The target was a nucleotidyltransferase from Bacillota: MSEAKLRQSVASLGRALGRLDEALREPDTNPLAIDGTIQRFEFAIELLWKTLKRVLEHEGIQTRTPREALREAYQAGW

The starting antibody Fv, with its heavy chain (HC) and light chain (LC) each numbered sequentially, was: VH: EVQLVQSGAEVKKPGESLKISCKGSGYSFADYGISWVRQMPGKGLEWMGFIYLVLDFTNYAPSFQGQVTISADKSISTAYLQWSSLKASDTAMYYCARDVFIGFVRALDSWGQGTLVTVSS VL: DIQMTQSPSSLSASVGDRVTITCRASQSIDNYLAWYQQKPGKAPKLLIYAASSLQSGVPSRFSGSGSGTDFTLTISSLQPEDFATYYCQQSFDESLTFGQGTKVEIK

This is the structural model for those sequences.
């Protein structure tokens, strides 16, 4: 809920996206590496919706699900 | 195929340090998380925290924050749980588990065999 | 912290019985729930993820249902190898939490 927590969440999201990009740039011909890239993708999505949730809570809006967080962000003009 | 092999049982005295290990194989270790779970004798499961190796990100359950350190060495596919000063109340079975996302939901899909830590004076 | 409360704490049942175990979350956790089986002296084993999805290699007599705060693990016809302790676990929050466990014993 704090501003420091919000900044940390945004920074972590940025790093997660960077790591996903690195995985997507690797030549990949084996299933284990593909599975690993999927993990990075799913983690980034989780962190995205948690970041939205924290921003909305800072604005006084509670959300409980990814769909709910996206809906509230859209309604707020983001 | 996915295997997590933990270090052997430990018998320690209060105040001693300890670092136990969890080695993963059969998957892309550095792209996943590793959780640590405590089970005190005759008790249930307690999540202690995890490390997500992609970000060097650790997160601890509140009751374990500052009590243990979770770390990893990606070059040897190994995660660690360590204490700087053991207490008798640290006597327990400690499991590592692969912390995964399956359809955007976390689960602990593969578990190590456990490391029994006994702390007694 | 999200608290997970299992019911019952223990039960006795016979081979062939239908067994139902419930898990209640202290707040809505959508479908962010997993079920684990643990036999004495063994590591836990993932049975169900995302409330209702069966993990690979788990017999179809196991099923999960529920969303929000109330969840159920069902064993349609109890087998001798199913006598174990069962745990639910939420993954909605950053801190995972387990229920206290339900011990299923032979009658």

All structures and binding effects described here were computed, and none was measured.

The first step made HC Y27D, S28K, V54P and I102H. HC Val54 had lain against the target's Arg19 and Arg40, with a backbone hydrogen bond to Arg19. HC Tyr27 and Ser28 had only grazed target Leu32, and HC Ile102 target Glu42. When these mutations were introduced, predicted binding was greatly weakened. No reliable pose emerged, and the starting sequence remained the working design. Proline restricts the backbone and may have disturbed the loop at Arg19, though any of the four could have contributed.

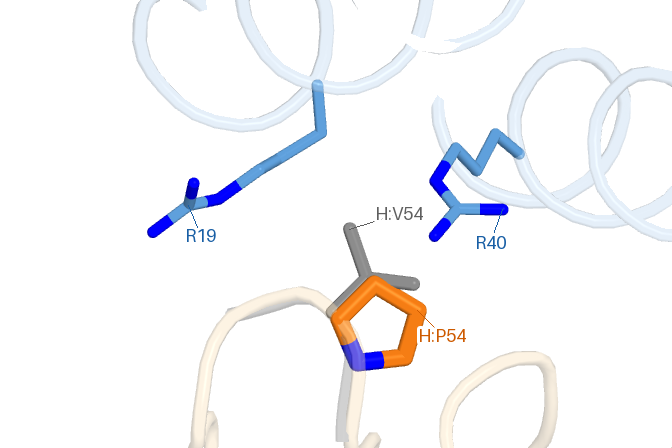
HC V54P beside target Arg19 and Arg40, with the old side chain in gray, the new one in orange and target residues in blue. Dashes in these pictures mark polar contacts in a single prediction; some don't hold up in repeat predictions, and the text doesn't count them.

The second step combined HC V54Y, L55G, V100R and F104G. HC Leu55, next to Val54, had rested on target Arg15, Ala16 and Phe43, with a backbone hydrogen bond to Arg15. HC Phe104 had covered target Phe41, Glu42 and Ile45, while HC Val100 brushed target Gln39. The variant was likely a poorer binder than the working design, and was set aside. Its placement was uncertain, but the glycines plausibly removed useful nonpolar surface and loosened two loops.

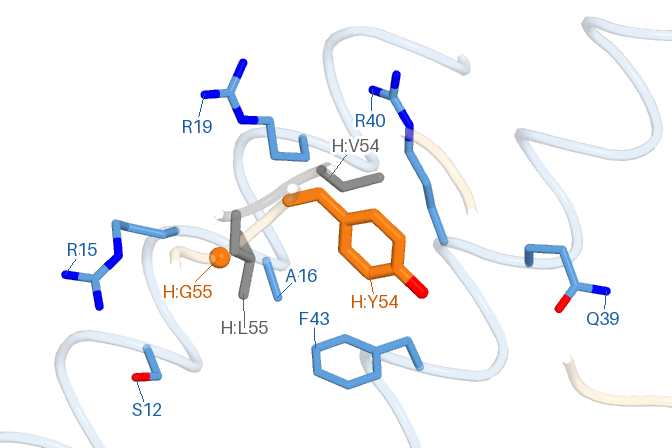
HC V54Y and L55G near target Arg15, Ala16, Arg19, Arg40 and Phe43.

Next came HC D31N with LC D30H and Y32V. HC Asp31 had sat against target Gly36 and formed a salt bridge with Arg40. LC Asp30 had touched target Thr65, and LC Tyr32 had skimmed target Trp49 and Pro66. For this variant the predicted affinity declined, and it was discarded without a dependable pose. Asparagine resembles aspartate but lacks its charge, so losing the Arg40 salt bridge was one possible cause.

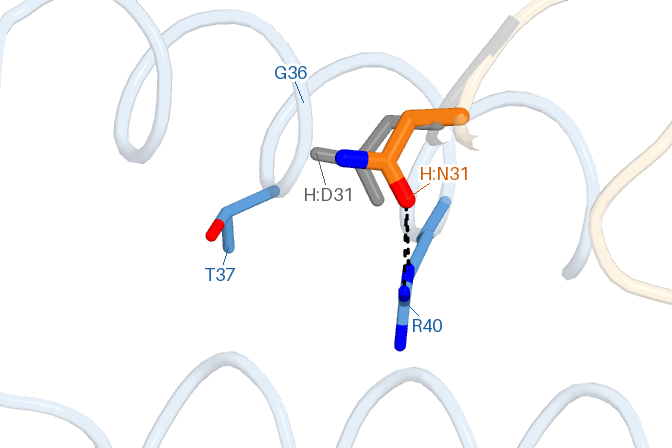
HC D31N beside target Gly36, Thr37 and Arg40.

The fourth step exchanged three aromatic residues through HC Y52F, HC F104L and LC F92W. HC Tyr52 had leaned on target Phe43, and HC Phe104 on the patch around target Ile45. LC Phe92 had met target Trp49 and Arg64, its backbone hydrogen-bonding to Lys50. With these mutations, modelled binding was weakened, and none was kept. No convincing complex was obtained. All three replacements were hydrophobic, which suggested that shape mattered as well as nonpolar character.

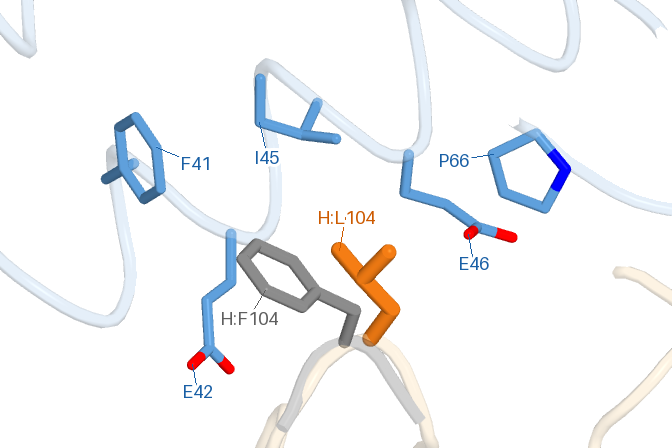
HC F104L near target Phe41, Glu42, Ile45, Glu46 and Pro66.

HC V100K was then tested alone, at a site in marginal contact with target Gln39. It was likely on par with the working design, which stayed unchanged. The lysine reached Gln39 no better than valine had, and its charge apparently found no partner.

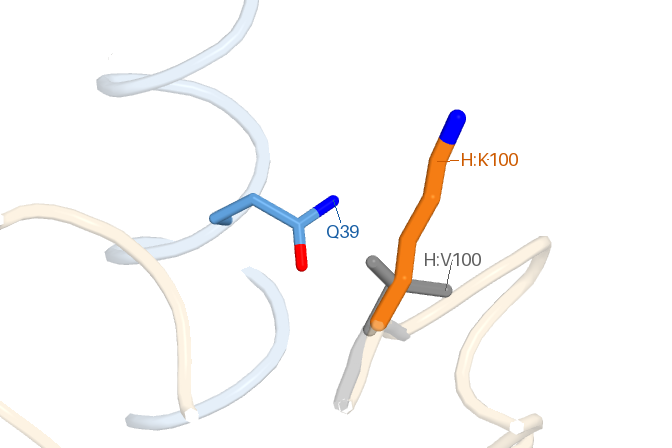
HC V100K beside target Gln39.

The sixth step joined HC S28G and I102L to LC Y32R and E94L. LC Glu94 had formed a salt bridge with target Arg54, whereas the other three residues had made only glancing contacts. The computed affinity held roughly steady, and the set was not adopted. LC Arg32 gained a salt bridge with target Glu46, LC Leu94 had no lasting contact, and the HC positions stayed peripheral. The gained and lost ion pairs may have offset each other.

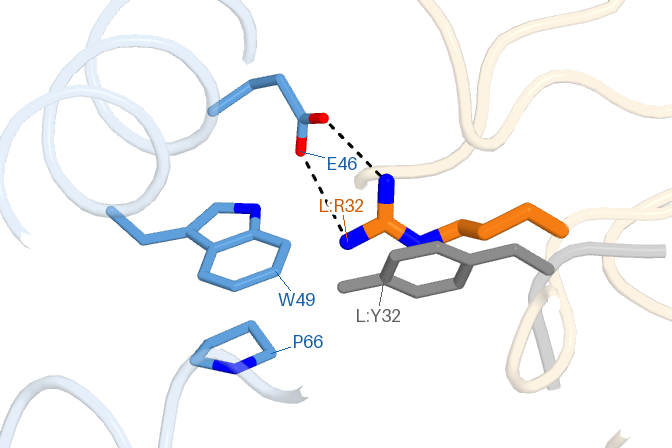
LC Y32R near target Glu46, Trp49 and Pro66.

The seventh step made HC Y52F, V54Y and L55G, in the loop that lay over target Arg15, Ala16, Arg19, Arg40 and Phe43. When they were introduced, predicted binding was weakened, and the working design stood. The pose was unresolved. V54Y and L55G had now fared poorly together even with HC Phe104 intact, hinting that this loop disliked a bulky ring followed by no side chain, although Y52F could have shared the blame.

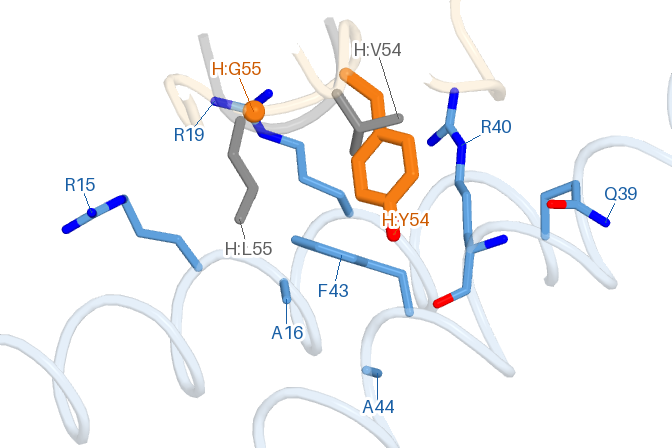
HC V54Y and L55G among target Arg15, Ala16, Arg19, Gln39, Arg40 and Phe43.

HC D31E and L55N were next combined with LC S28A and F92L. HC Asp31 had paired with target Arg40, HC Leu55 had covered target Ala16 and Phe43, and LC Phe92 had adjoined target Trp49. LC Ser28 had no regular partner. This was likely a poorer binder and was dropped, with no trustworthy pose to inspect. A polar amide may have suited the nonpolar surface under HC Leu55 badly, or the longer glutamate may have misplaced its charge.

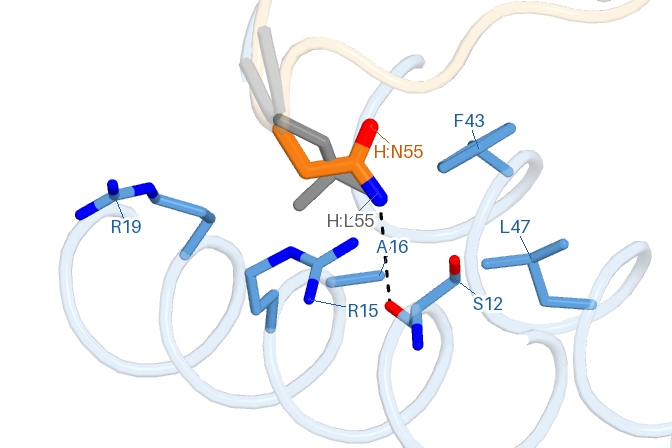
HC L55N near target Ser12, Arg15, Ala16, Arg19, Phe43 and Leu47.

The ninth step brought in HC L55W, I102Y and G103Y with LC Q27E. HC Leu55 had lain between target Arg15 and Phe43. HC Gly103 had hydrogen-bonded through its backbone to target Glu42, which HC Ile102 grazed, and LC Gln27 had made no persistent contact. The predicted affinity declined, and the mutations were abandoned. The complex could not be placed with assurance, but three new rings may have crowded the interface.

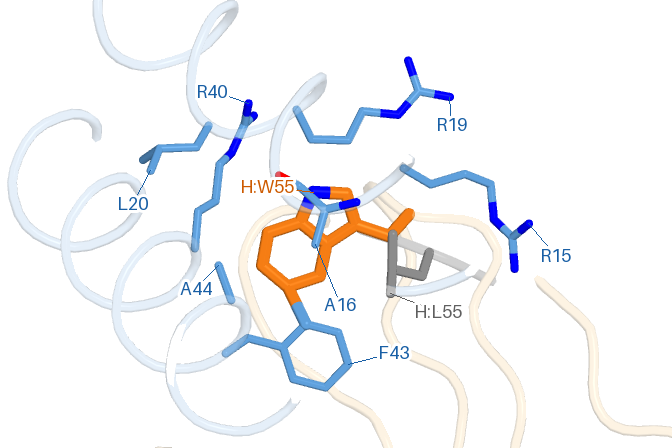
HC L55W near target Arg15, Ala16, Arg19, Arg40 and Phe43.

The tenth step made LC F92L alone, replacing the ring that lay against target Trp49 and Arg64. When it was introduced, predicted binding was improved, and the variant became the working design. The leucine kept those neighbours and reached target Thr65, although the backbone bond to Lys50 was no longer seen. LC Tyr32 settled onto target Pro66, while HC Leu55 slipped off target Phe43. The smaller side chain probably let the LC sit more snugly. Its companions in the eighth step had apparently masked this benefit.

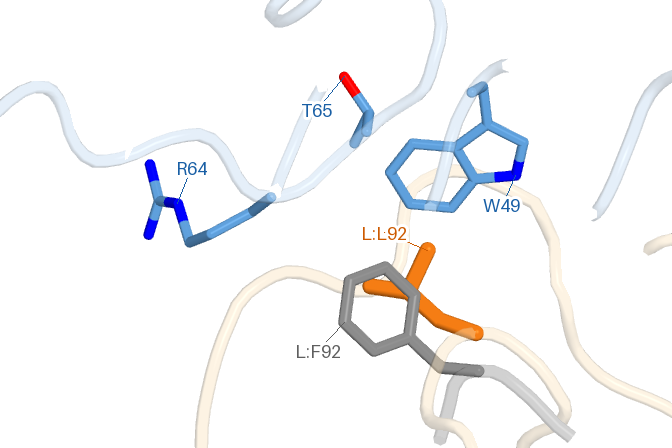
LC F92L beside target Trp49, Arg64 and Thr65.

HC F57E and G103A followed, together with LC E94W. HC Phe57 had barely reached target Ser12 and Phe43, HC Gly103 had bonded to target Glu42, and LC Glu94 had paired with target Arg54. The variant was likely a better binder than the working design, and replaced it. HC Glu57 formed a hydrogen bond with target Ser12 and a salt bridge with Arg15, and HC Leu55 also met Ser12. LC Trp94 spread across target Phe43, Glu46, Leu47 and Lys50, a surface that leucine had not engaged there. Together these gains presumably outweighed the lost Arg54 pairing and the backbone bond that HC Ala103 no longer made.

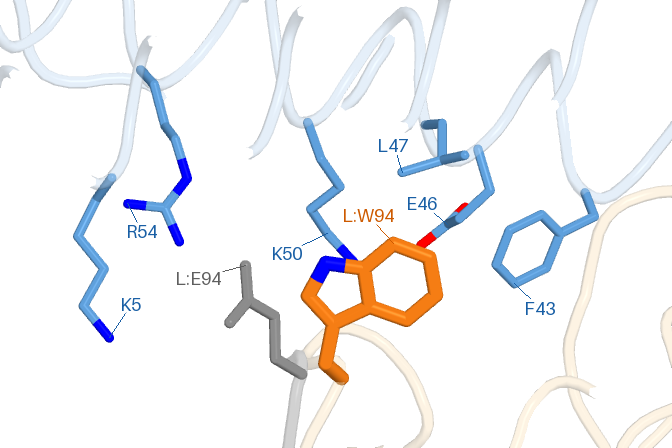
LC E94W among target Phe43, Glu46, Leu47, Lys50 and Arg54.

The twelfth step made HC Y52I, V54I and E57V. HC Tyr52 had touched target Phe43, HC Val54 target Arg19 and Arg40, and HC Glu57 target Ser12 and Arg15. For this variant the predicted affinity fell steeply, and it was rejected. No firm pose was found, but valine could supply neither of the glutamate's polar bonds, a plausible source of the loss.

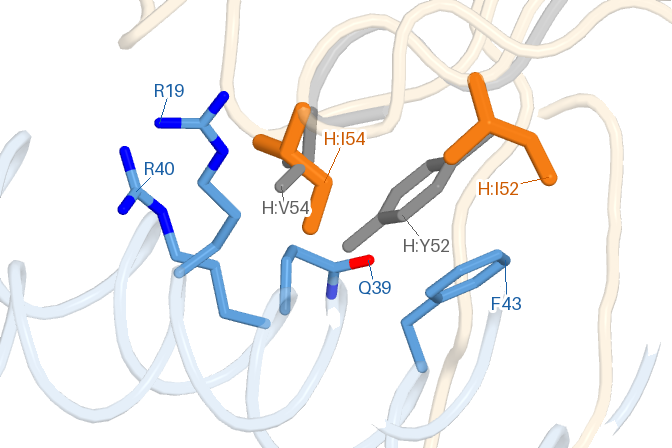
HC V54I and Y52I near target Arg19, Gln39, Arg40 and Phe43.

HC Y52I and E57V were then paired with HC V100D, altering the same contacts at target Phe43, Ser12 and Arg15 and the slight one at Gln39. With this combination, modelled binding was greatly weakened, and the working design was retained. The pose was again uncertain. The repetition cast suspicion on the shared mutations without separating them.

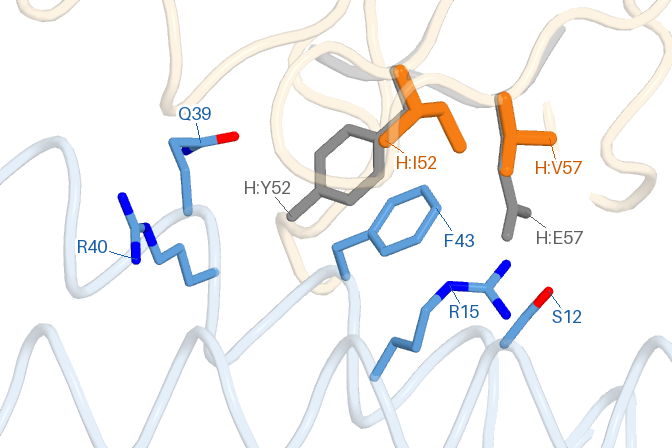
HC E57V and Y52I, laid onto the working design's pose, near target Ser12, Arg15, Gln39, Arg40 and Phe43.

The fourteenth step combined HC Y52N, V54I and L55I with LC Y32R. The old HC residues had touched, respectively, target Phe43; Arg19 and Arg40; and Ser12, Arg15 and Ala16. LC Tyr32 had rested on target Pro66. The result was likely a better binder, and all four mutations were carried forward. HC Asn52 still met Phe43, and both isoleucines now reached it while keeping their predecessors' neighbours. HC Ile54 also made a backbone hydrogen bond to Arg19, and LC Arg32 paired with target Glu46. Shrinking HC position 52 may have made room for closer packing around Phe43, though no single mutation could be credited. The gain came despite HC framework residue Lys74 approaching the like charge of target Arg19.

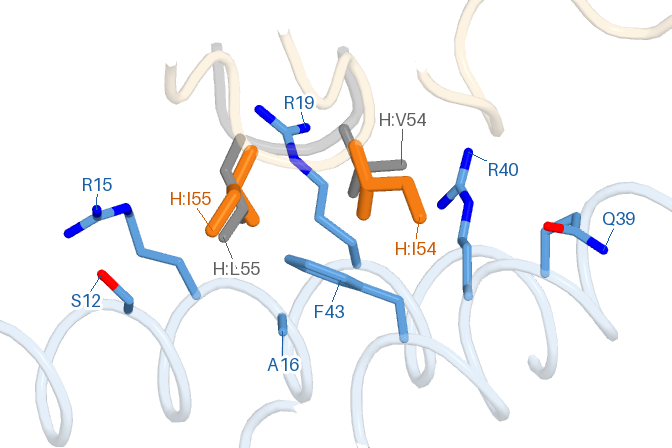
HC L55I and V54I among target Ser12, Arg15, Ala16, Arg19, Arg40 and Phe43.

HC G26K, I55S and F104Y came next. HC Gly26 had skimmed target Leu32, HC Ile55 had spanned target Ser12, Arg15, Ala16 and Phe43, and HC Phe104 had covered target Phe41, Glu42 and Ile45. The computed affinity declined, and the set was not kept. HC Lys26 and Tyr104 reproduced the earlier contacts, but HC Ser55 retained only Phe43. That lost packing was the most evident explanation.

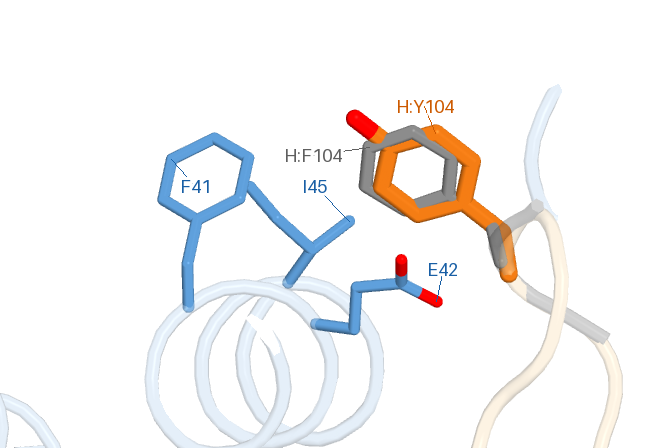
HC F104Y beside target Phe41, Glu42 and Ile45.

The sixteenth step made HC I54R and V100R with LC R32I. HC Ile54 had lain against target Arg19, Arg40 and Phe43, HC Val100 had brushed target Gln39, and LC Arg32 had paired with target Glu46. When these were introduced, predicted binding was greatly weakened, and they were discarded. HC Arg54 kept the backbone bond to Arg19 and the Phe43 contact, and gained a hydrogen bond to Gln39, but no longer packed against either arginine. HC Arg100 leaned on Gln39, HC Ile55 left target Ser12, and LC Ile32 met target Pro66 in place of the salt bridge. Charge repulsion and the missing ion pair probably outweighed the new contacts.

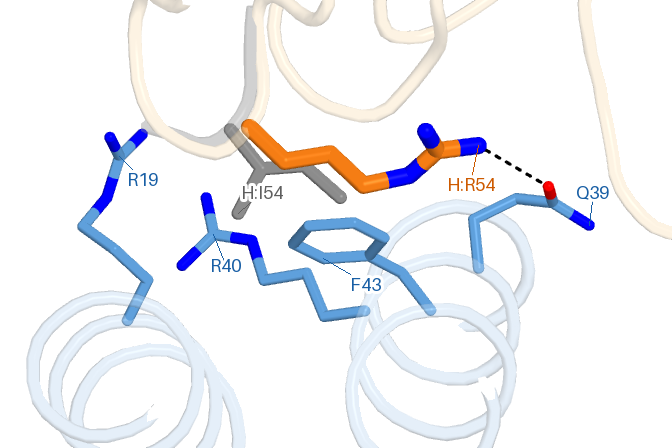
HC I54R near target Arg19, Gln39, Arg40 and Phe43.

The best design was that of the fourteenth step, carrying HC Y52N, V54I, L55I, F57E and G103A with LC Y32R, F92L and E94W. It was predicted to bind far better than the start, with moderate confidence in the modelled interface. Its sequence was: VH: EVQLVQSGAEVKKPGESLKISCKGSGYSFADYGISWVRQMPGKGLEWMGFINLIIDETNYAPSFQGQVTISADKSISTAYLQWSSLKASDTAMYYCARDVFIAFVRALDSWGQGTLVTVSS VL: DIQMTQSPSSLSASVGDRVTITCRASQSIDNRLAWYQQKPGKAPKLLIYAASSLQSGVPSRFSGSGSGTDFTLTISSLQPEDFATYYCQQSLDWSLTFGQGTKVEIK

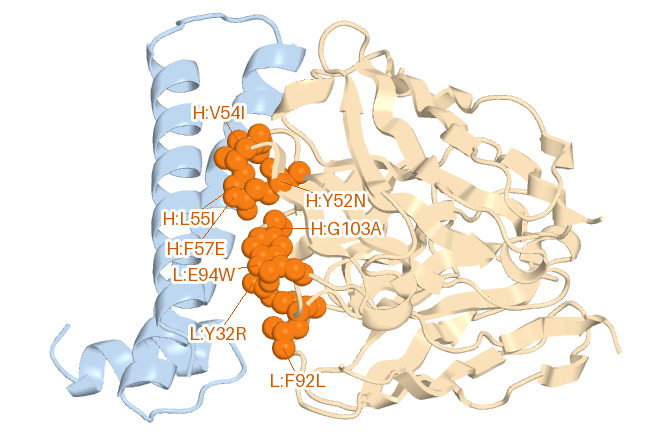
The whole final complex, with the target in pale blue, the binder in pale orange and side chains that differ from the start as orange spheres.

The predictions favored close packing around target Phe43, supplied by branched aliphatic residues at HC 54 and 55, asparagine at HC 52, phenylalanine at HC 101 and tryptophan at LC 94. HC Phe104 covered target Phe41, Glu42 and Ile45, and backbone hydrogen bonds from HC 101 and 104 held target Gln39 and Glu42. Beside target Trp49, leucine at LC 92 was preferred to phenylalanine, the only gain traced to a single mutation, and in the final model its backbone again bonded to target Lys50.

Around this core, the favored design matched charges: HC Asp31 with target Arg40, HC Glu57 with target Arg15, LC Asp30 with target Arg67, and LC Arg32 with target Glu46. Judging from combined mutations, the predictions argued against removing those charges, against proline, tyrosine or arginine at HC 54, against very small, polar or bulky residues at HC 55, and against giving up the ring at HC 104.